# A nanobody against a HIT family protein

A phenylalanine sits on one strand of this HIT family protein, in a site that also takes in a neighbouring helix and a stretch near the end of the chain. Its ring offers a binder a broad nonpolar surface, with polar and charged groups nearby.

The target sequence: MEGFKNKFQTDRYTVFQVGNWIISLRPQQVTIGSLIVFLNRPCTDLSNLTEEESLHLGEVFKFVNKLLKSSFLPDKINYLALMMVDDQVHFHVIPRYKTSVVFEGKQYEDIAWPKPPNLMEALSLSDDVVESICEYLKISPKSE

The starting nanobody (VHH): EVQLVESGGGLVQAGGSLRLSCVASGITGGLVGMAWYRQPPGNERDWVATIHLDFVAYADSVKGRFTVSRDNAKNTLYLQMNSLEPEDTATYYCWDFRSRIWGQGTLVTVSS

Structure prediction before any mutation:
Amino acid sequence: MEGFKNKFQTDRYTVFQVGNWIISLRPQQVTIGSLIVFLNRPCTDLSNLTEEESLHLGEVFKFVNKLLKSSFLPDKINYLALMMVDDQVHFHVIPRYKTSVVFEGKQYEDIAWPKPPNLMEALSLSDDVVESICEYLKISPKSE
Amino acid sequence: EVQLVESGGGLVQAGGSLRLSCVASGITGGLVGMAWYRQPPGNERDWVATIHLDFVAYADSVKGRFTVSRDNAKNTLYLQMNSLEPEDTATYYCWDFRSRIWGQGTLVTVSS
Repeated sequence: MEGFKNKFQTDRYTVFQVGNWIISLRPQQVTIGSLIVFLNRPCTDLSNLTEEESLHLGEVFKFVNKLLKSSFLPDKINYLALMMVDDQVHFHVIPRYKTSVVFEGKQYEDIAWPKPPNLMEALSLSDDVVESICEYLKISPKSE
Repeated sequence: EVQLVESGGGLVQAGGSLRLSCVASGITGGLVGMAWYRQPPGNERDWVATIHLDFVAYADSVKGRFTVSRDNAKNTLYLQMNSLEPEDTATYYCWDFRSRIWGQGTLVTVSS
């Protein structure tokens, strides 16, 4: 668990929490807005969720869909539960762009579209841009 | 500096209601992503509810009885607690996901 949190810098990049699920910005941005959704208790098998955790996961996906759609207008969102390298239950949440997305005046493409995302291939972003994406997600929806 | 101050706790009989307030100061851009947690006596801090704009989610133990809301004009997060049970006895904390700040807590005691 601590190794997972250190690898993804989740203490730095947590955006939101629902029950035992943490929604964190993925430091290695595959596409703009890439997230990690992980279970904040030791659990290495997706079949071992409690009923409450399973119900909350549905709410998490609804929330993440609205958050990413309002923030970046992706064409699709991919949810990948692999647990090959890191055993802790988590999802990579990868917004997908048919053409491109603009963030802070710069254009970014989803090179893999329409193929599956390549989790080993991240955008070349400075730490400042990654921090800006994180802050944008925390405050992104409309003013009231 | 961001600060969160909870209030509205107290002693209430089972079946009663309380409304907790969390007043935020030093916030720019309004309240966006906030949560309520509670720490029962002798136990760890448990998640109660999360709000992000129009999205809300609740722990199963409080669903249907508790309602979270916010008033951005007053920079205040609310937790309306109805049909209170002795198991709801805890110190209640608000949390701001952006600043990563806890409030000092407000004690709720539900007597049978």

Every structure and outcome here came from a structure prediction model, not from measurement, and real binding may differ. Numbering runs sequentially along each chain, without an antibody scheme.

That phenylalanine, target F16, initially touched T50, H52 and F55 in the binder's second binding loop, CDR2, and F97 in CDR3. Binder CDR1 reached target I139, while framework residues Y37 and W47 met the strand at target Q17 and V18. A script chose the mutations, building each variant on the best design so far, the current lead.

## CDR2 and CDR3

Given L53→P + Y58→L + F97→L, the model expected diminished binding. Binder L53 had rested against target P141, the Y58 backbone had hydrogen-bonded to target H56, and F97 had covered target V15, F16 and Q17. The variant could not be placed reliably. Proline may have strained CDR2, or leucine may have covered the strand poorly.

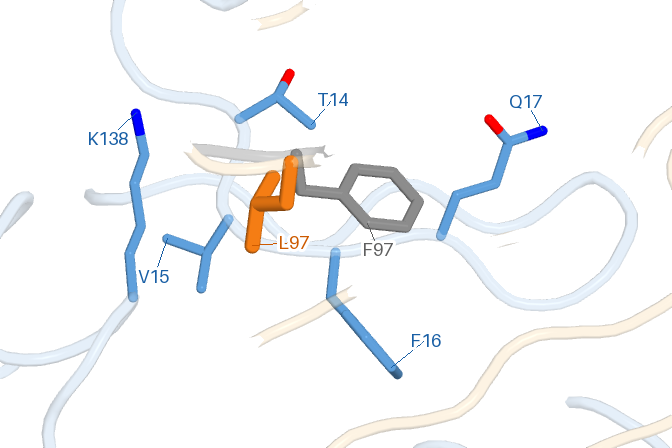
F97→L overlaid on the earlier pose, with the old side chain gray, the new one orange, and target residues including V15, F16 and Q17 blue. Throughout, dashed lines are the polar contacts of just the one model drawn; the discussion ignores those that don't recur across predictions.

In the R98→Y variant, predicted recognition of the target was poorer. This CDR3 arginine had formed a salt bridge with target E135 and lain against K138 and I139. No dependable pose emerged, perhaps because tyrosine offered neither arginine's charge nor its flexible reach.

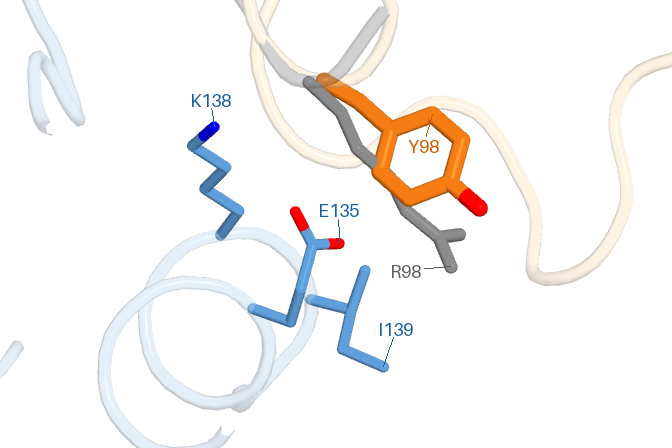
R98→Y overlaid on the earlier pose, beside target E135, K138 and I139.

On the next prediction, A59→L made binding much stronger, and this variant became the current lead. Both side chains at this CDR2 position only grazed target E52, so local contacts did not explain the gain. Elsewhere, binder Y37 and W47 gained packing against target Q17, suggesting a change in how the framework sat.

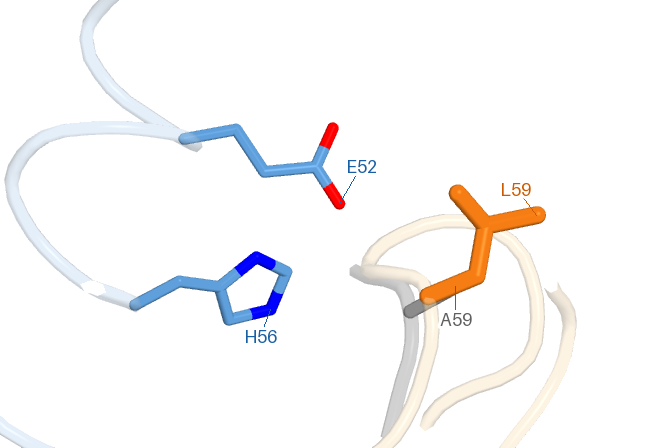
A59→L near target E52 and H56.

## CDR1 and the helix face

After V32→Q + F55→Y + R98→K, the modelled interface was far less stable. Binder V32 had touched target I139 and S140, F55 had nestled among target F16, V18, E59 and F63, and R98 had paired with target E135. The model found no convincing arrangement. Adding polar groups to largely nonpolar contacts may have been costly, though the shorter lysine could also have mattered.

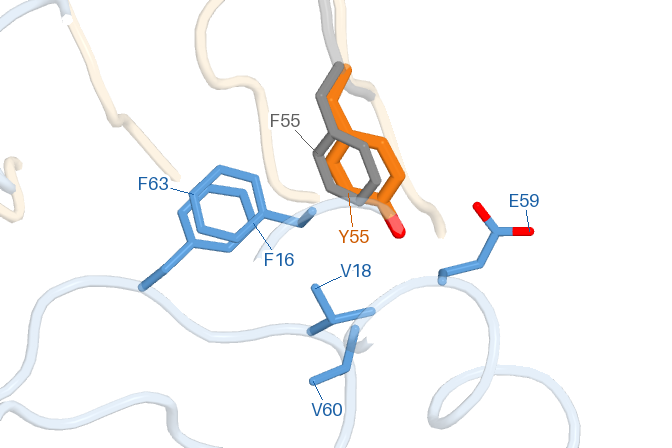
F55→Y among target F16, V18, E59 and F63.

V32→T in CDR1 gave a better predicted binder and was carried forward. Threonine, similar in size to valine but more polar, gave up the packing on target I139 and S140 and only brushed K138. However, binder L31 gained a backbone hydrogen bond with target S140, L53 settled against that serine, and W47 bonded to the target Q17 backbone. These gains may have outweighed the losses, which included binder R100's bond to the target R12 backbone.

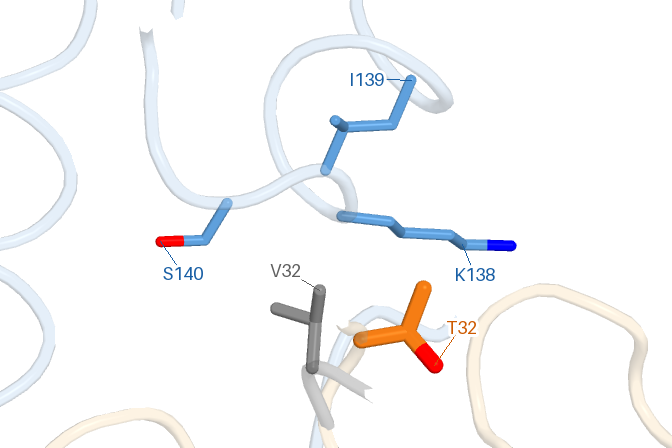
V32→T beside target K138, I139 and S140.

Under D54→T + F55→G + Y58→E, computed affinity fell sharply. Within CDR2, D54 had formed a salt bridge with target K66, F55 had covered target V18, E59 and F63, and the Y58 backbone had bonded to target H56. The new pose was uncertain, but removing a charge pair and a large ring together plausibly loosened the hold on the helix.

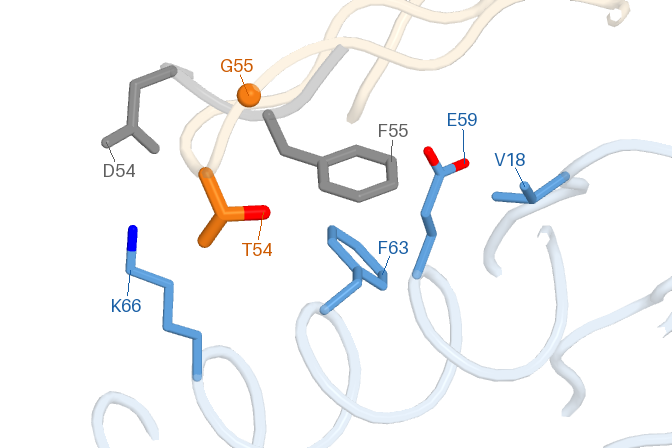
F55→G and D54→T overlaid on the earlier pose, with target V18, E59, F63 and K66.

Given G30→F + L31→I + F55→E, the model expected greatly diminished binding. Binder G30 had skimmed target S140, and L31 had bonded to its backbone. Without a trustworthy pose, the cause stayed open: phenylalanine may have crowded CDR1, or glutamate may have been unwelcome beside the target's nonpolar V18 and F63 and acidic E59.

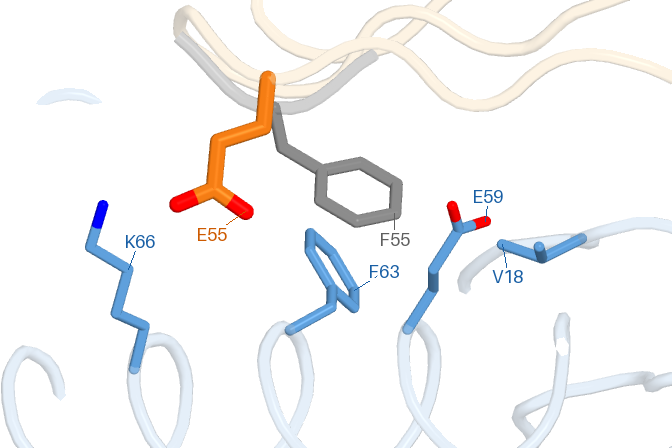
F55→E overlaid on the earlier pose, facing target V18, E59, F63 and K66.

## Around target F16 and F63

In the H52→Y + L53→Q + R98→G variant, predicted recognition was much poorer. Binder Y52 kept histidine's contacts with target F16 and F63, reached L67 and bonded to the S140 backbone, while position 53 shifted from target S140 to K142. Glycine surrendered arginine's salt bridge to target E135 and its packing, and binder F97 lost a backbone bond to target K138. Those CDR3 losses were a plausible cause, though not tested separately.

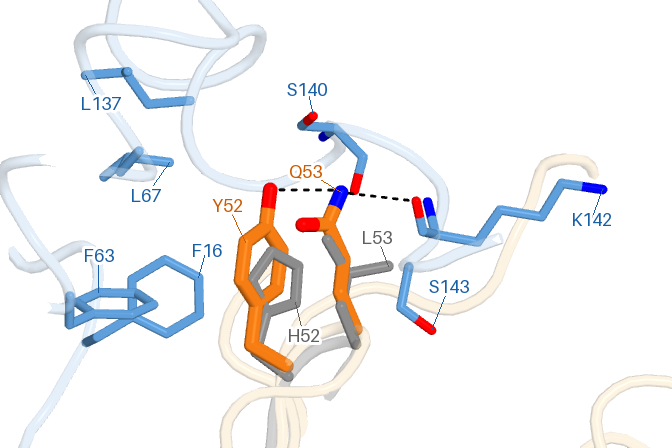
H52→Y and L53→Q with target F16, F63, L67, S140 and K142.

F97→W alone was predicted to make binding much weaker. The larger ring still covered target V15, F16 and Q17, but the backbone hydrogen bond to target K138 disappeared. Fitting tryptophan may have displaced CDR3, and a salt bridge gained between binder K63 and target E59 apparently did not compensate.

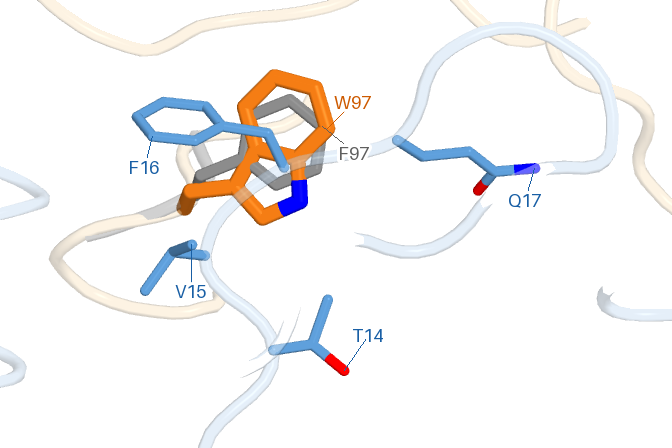
F97→W against target T14, V15, F16 and Q17.

After H52→Y + F55→V + F97→W, the modelled interface was more stable, and all three mutations entered the current lead. Binder Y52 extended beyond target F16 and F63 to K66 and L67, and hydrogen-bonded to S70. The smaller V55 left target V18 and E59 to sit against K62, F63 and K66, while W97 added target T14. The gain came despite losing the bonds from binder L31 to target S140 and from binder R98 to target E135.

Tryptophan had been harmful alone, so context mattered. Perhaps shrinking position 55 let the tyrosine settle against the helix, but no single mutation could claim the credit.

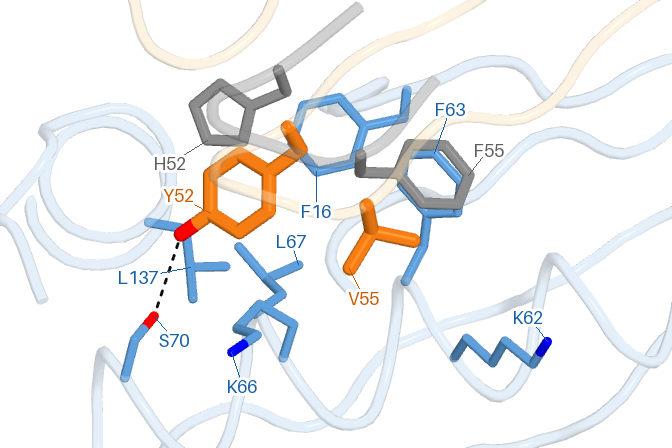
H52→Y and F55→V with target F16, K62, F63, K66, L67 and S70.

Y52→F gave a far poorer predicted binder than the current lead. It removed only the hydroxyl that had bonded to target S70, yet the model could no longer place the nanobody with confidence. That polar tip may have anchored the ring among its nonpolar neighbours.

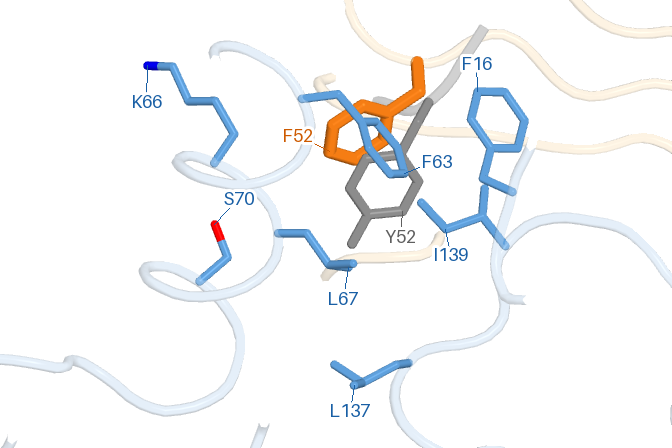
Y52→F among target F16, F63, K66, L67 and S70.

## The strand and the edges of the site

Under T32→V + G33→S + L53→I, computed affinity rose, and this variant became the current lead. Binder V32 traded threonine's bond to the target K138 backbone for packing on K138, I139 and S140. S33 bonded to the target V15 backbone, where glycine had only brushed F16, and I53 kept target K66 while adding P141.

Binder G29 also gained a backbone bond with target S140, and Y52 switched its hydrogen bond from target S70 to the L137 backbone. Valine had earlier lost to threonine, so either its new surroundings suited it or the other mutations supplied the gain.

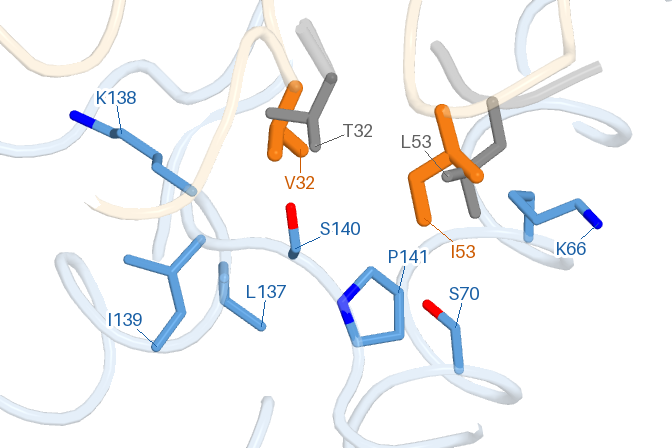
T32→V and L53→I with target K66, K138, I139, S140 and P141.

Given R100→S, the model expected diminished binding. This CDR3 arginine had bonded to the target D11 backbone, although it lay near the like charge of target K138. Serine made no lasting contact, and CDR1 lost some of its hold on target K138 and S140. Arginine's reach seemed worth the repulsion.

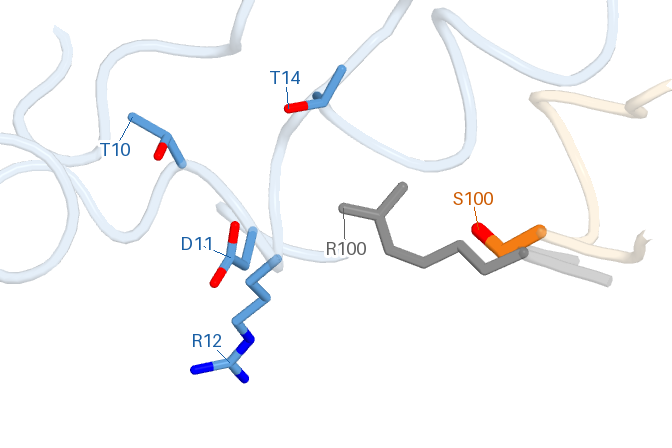
R100→S near target T10, D11, R12 and T14.

In the L59→V variant, predicted recognition was essentially intact, and the current lead kept its leucine. Both residues only skimmed target E52 and H56, consistent with some tolerance for size here. Binder K63 lost its salt bridge to target E59 at little apparent cost.

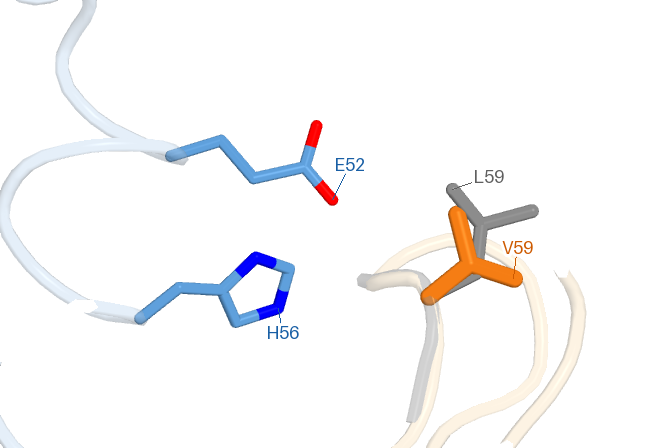
L59→V near target E52 and H56.

## CDR2 beside target K66

Y52→F, now made in the newer lead, was predicted to weaken binding. The ring kept target F16, F63, K66 and L67 and added P141, but could not bond to the L137 backbone. Binder G29 also lost its bonds to target S140. The hydroxyl therefore appeared useful in both backgrounds, although its partner differed.

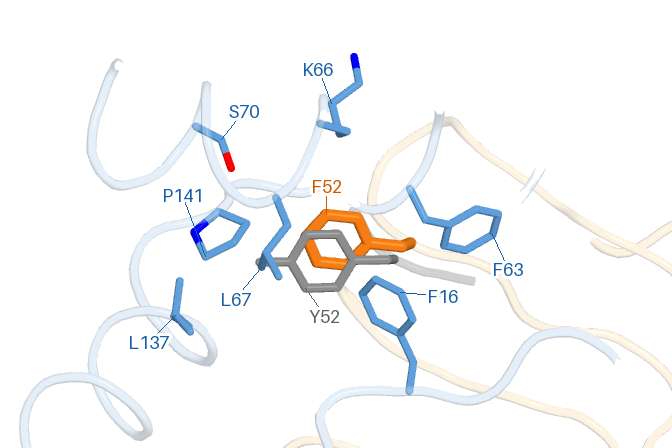
Y52→F with target F16, F63, K66, L67, L137 and P141.

After I53→D, the modelled interface was less stable. Aspartate still touched target K66 and P141, and even formed a salt bridge with the lysine. However, binder G29 lost its bonds to target S140, and V32 lost its packing on target K138. A charge pair must compete with water, and this one may not have repaid the disturbance to CDR1.

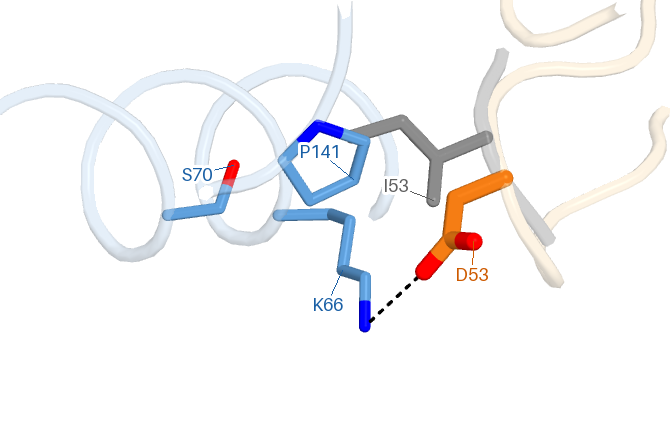
I53→D beside target K66, S70 and P141.

I53→G + V55→F + V56→T gave a far poorer predicted binder than the current lead. Glycine abandoned target K66 and P141, and T56 made no steady contact where valine had grazed the helix. Binder F55 kept target F63 and regained V18, but both it and Y52 lost target K66. Reduced packing around that lysine was a plausible explanation.

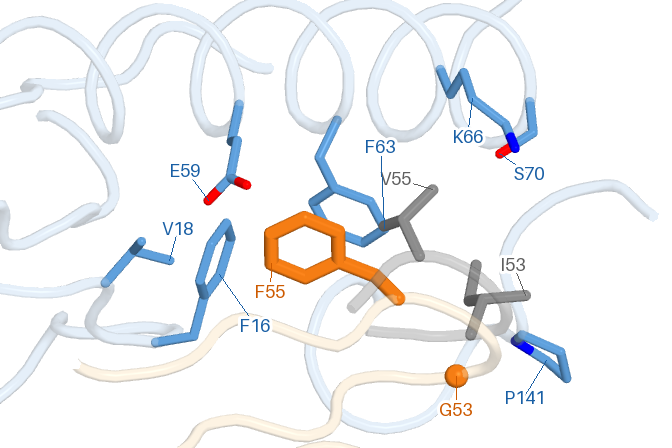
V55→F and I53→G with target V18, F63, K66 and P141.

## What this target wants from a binder

The best design overall carried G33→S + H52→Y + L53→I + F55→V + A59→L + F97→W, with position 32 back at its original valine. It was predicted to bind far better than the start, with a confidently modelled interface.

Its sequence: EVQLVESGGGLVQAGGSLRLSCVASGITGGLVSMAWYRQPPGNERDWVATIYIDVVAYLDSVKGRFTVSRDNAKNTLYLQMNSLEPEDTATYYCWDWRSRIWGQGTLVTVSS

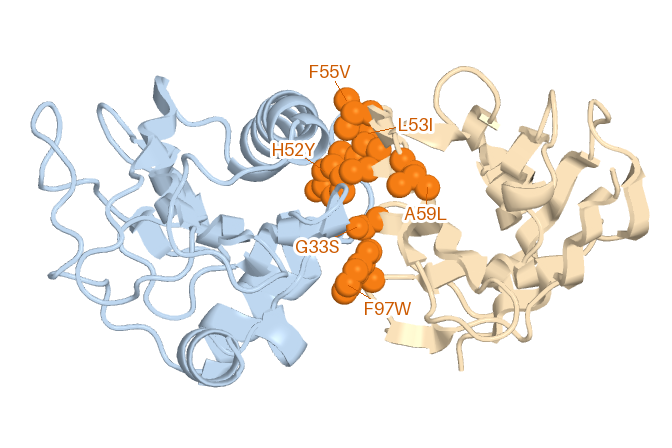
The whole final complex, with the target pale blue, the binder pale orange and side chains that differ from the start as orange spheres.

The predictions favored nonpolar packing around target F16, F63 and K66, secured by polar bonds. In CDR2, that meant tyrosine at 52, supplying both a ring and a hydroxyl, alongside branched nonpolar residues at 53 and 55 and an aspartate at 54 paired with target K66. Leucine or valine suited binder position 59, despite little direct contact.

Along the target strand, the favored binder used S33, Y37, W47 and T50 for hydrogen bonds, plus an aromatic residue at 97, where tryptophan succeeded only alongside the CDR2 changes. Binder G29 and V32 held the stretch around target S140, while arginines at 98 and 100 reached target E135 and the D11 backbone.

The predictions argued against replacing those arginines, removing the hydroxyl at 52, or trading isoleucine at 53 for an acid. Variants that put glycine or proline into CDR2, or a polar group at 55, also fared poorly, although each carried other mutations that could have shared the blame.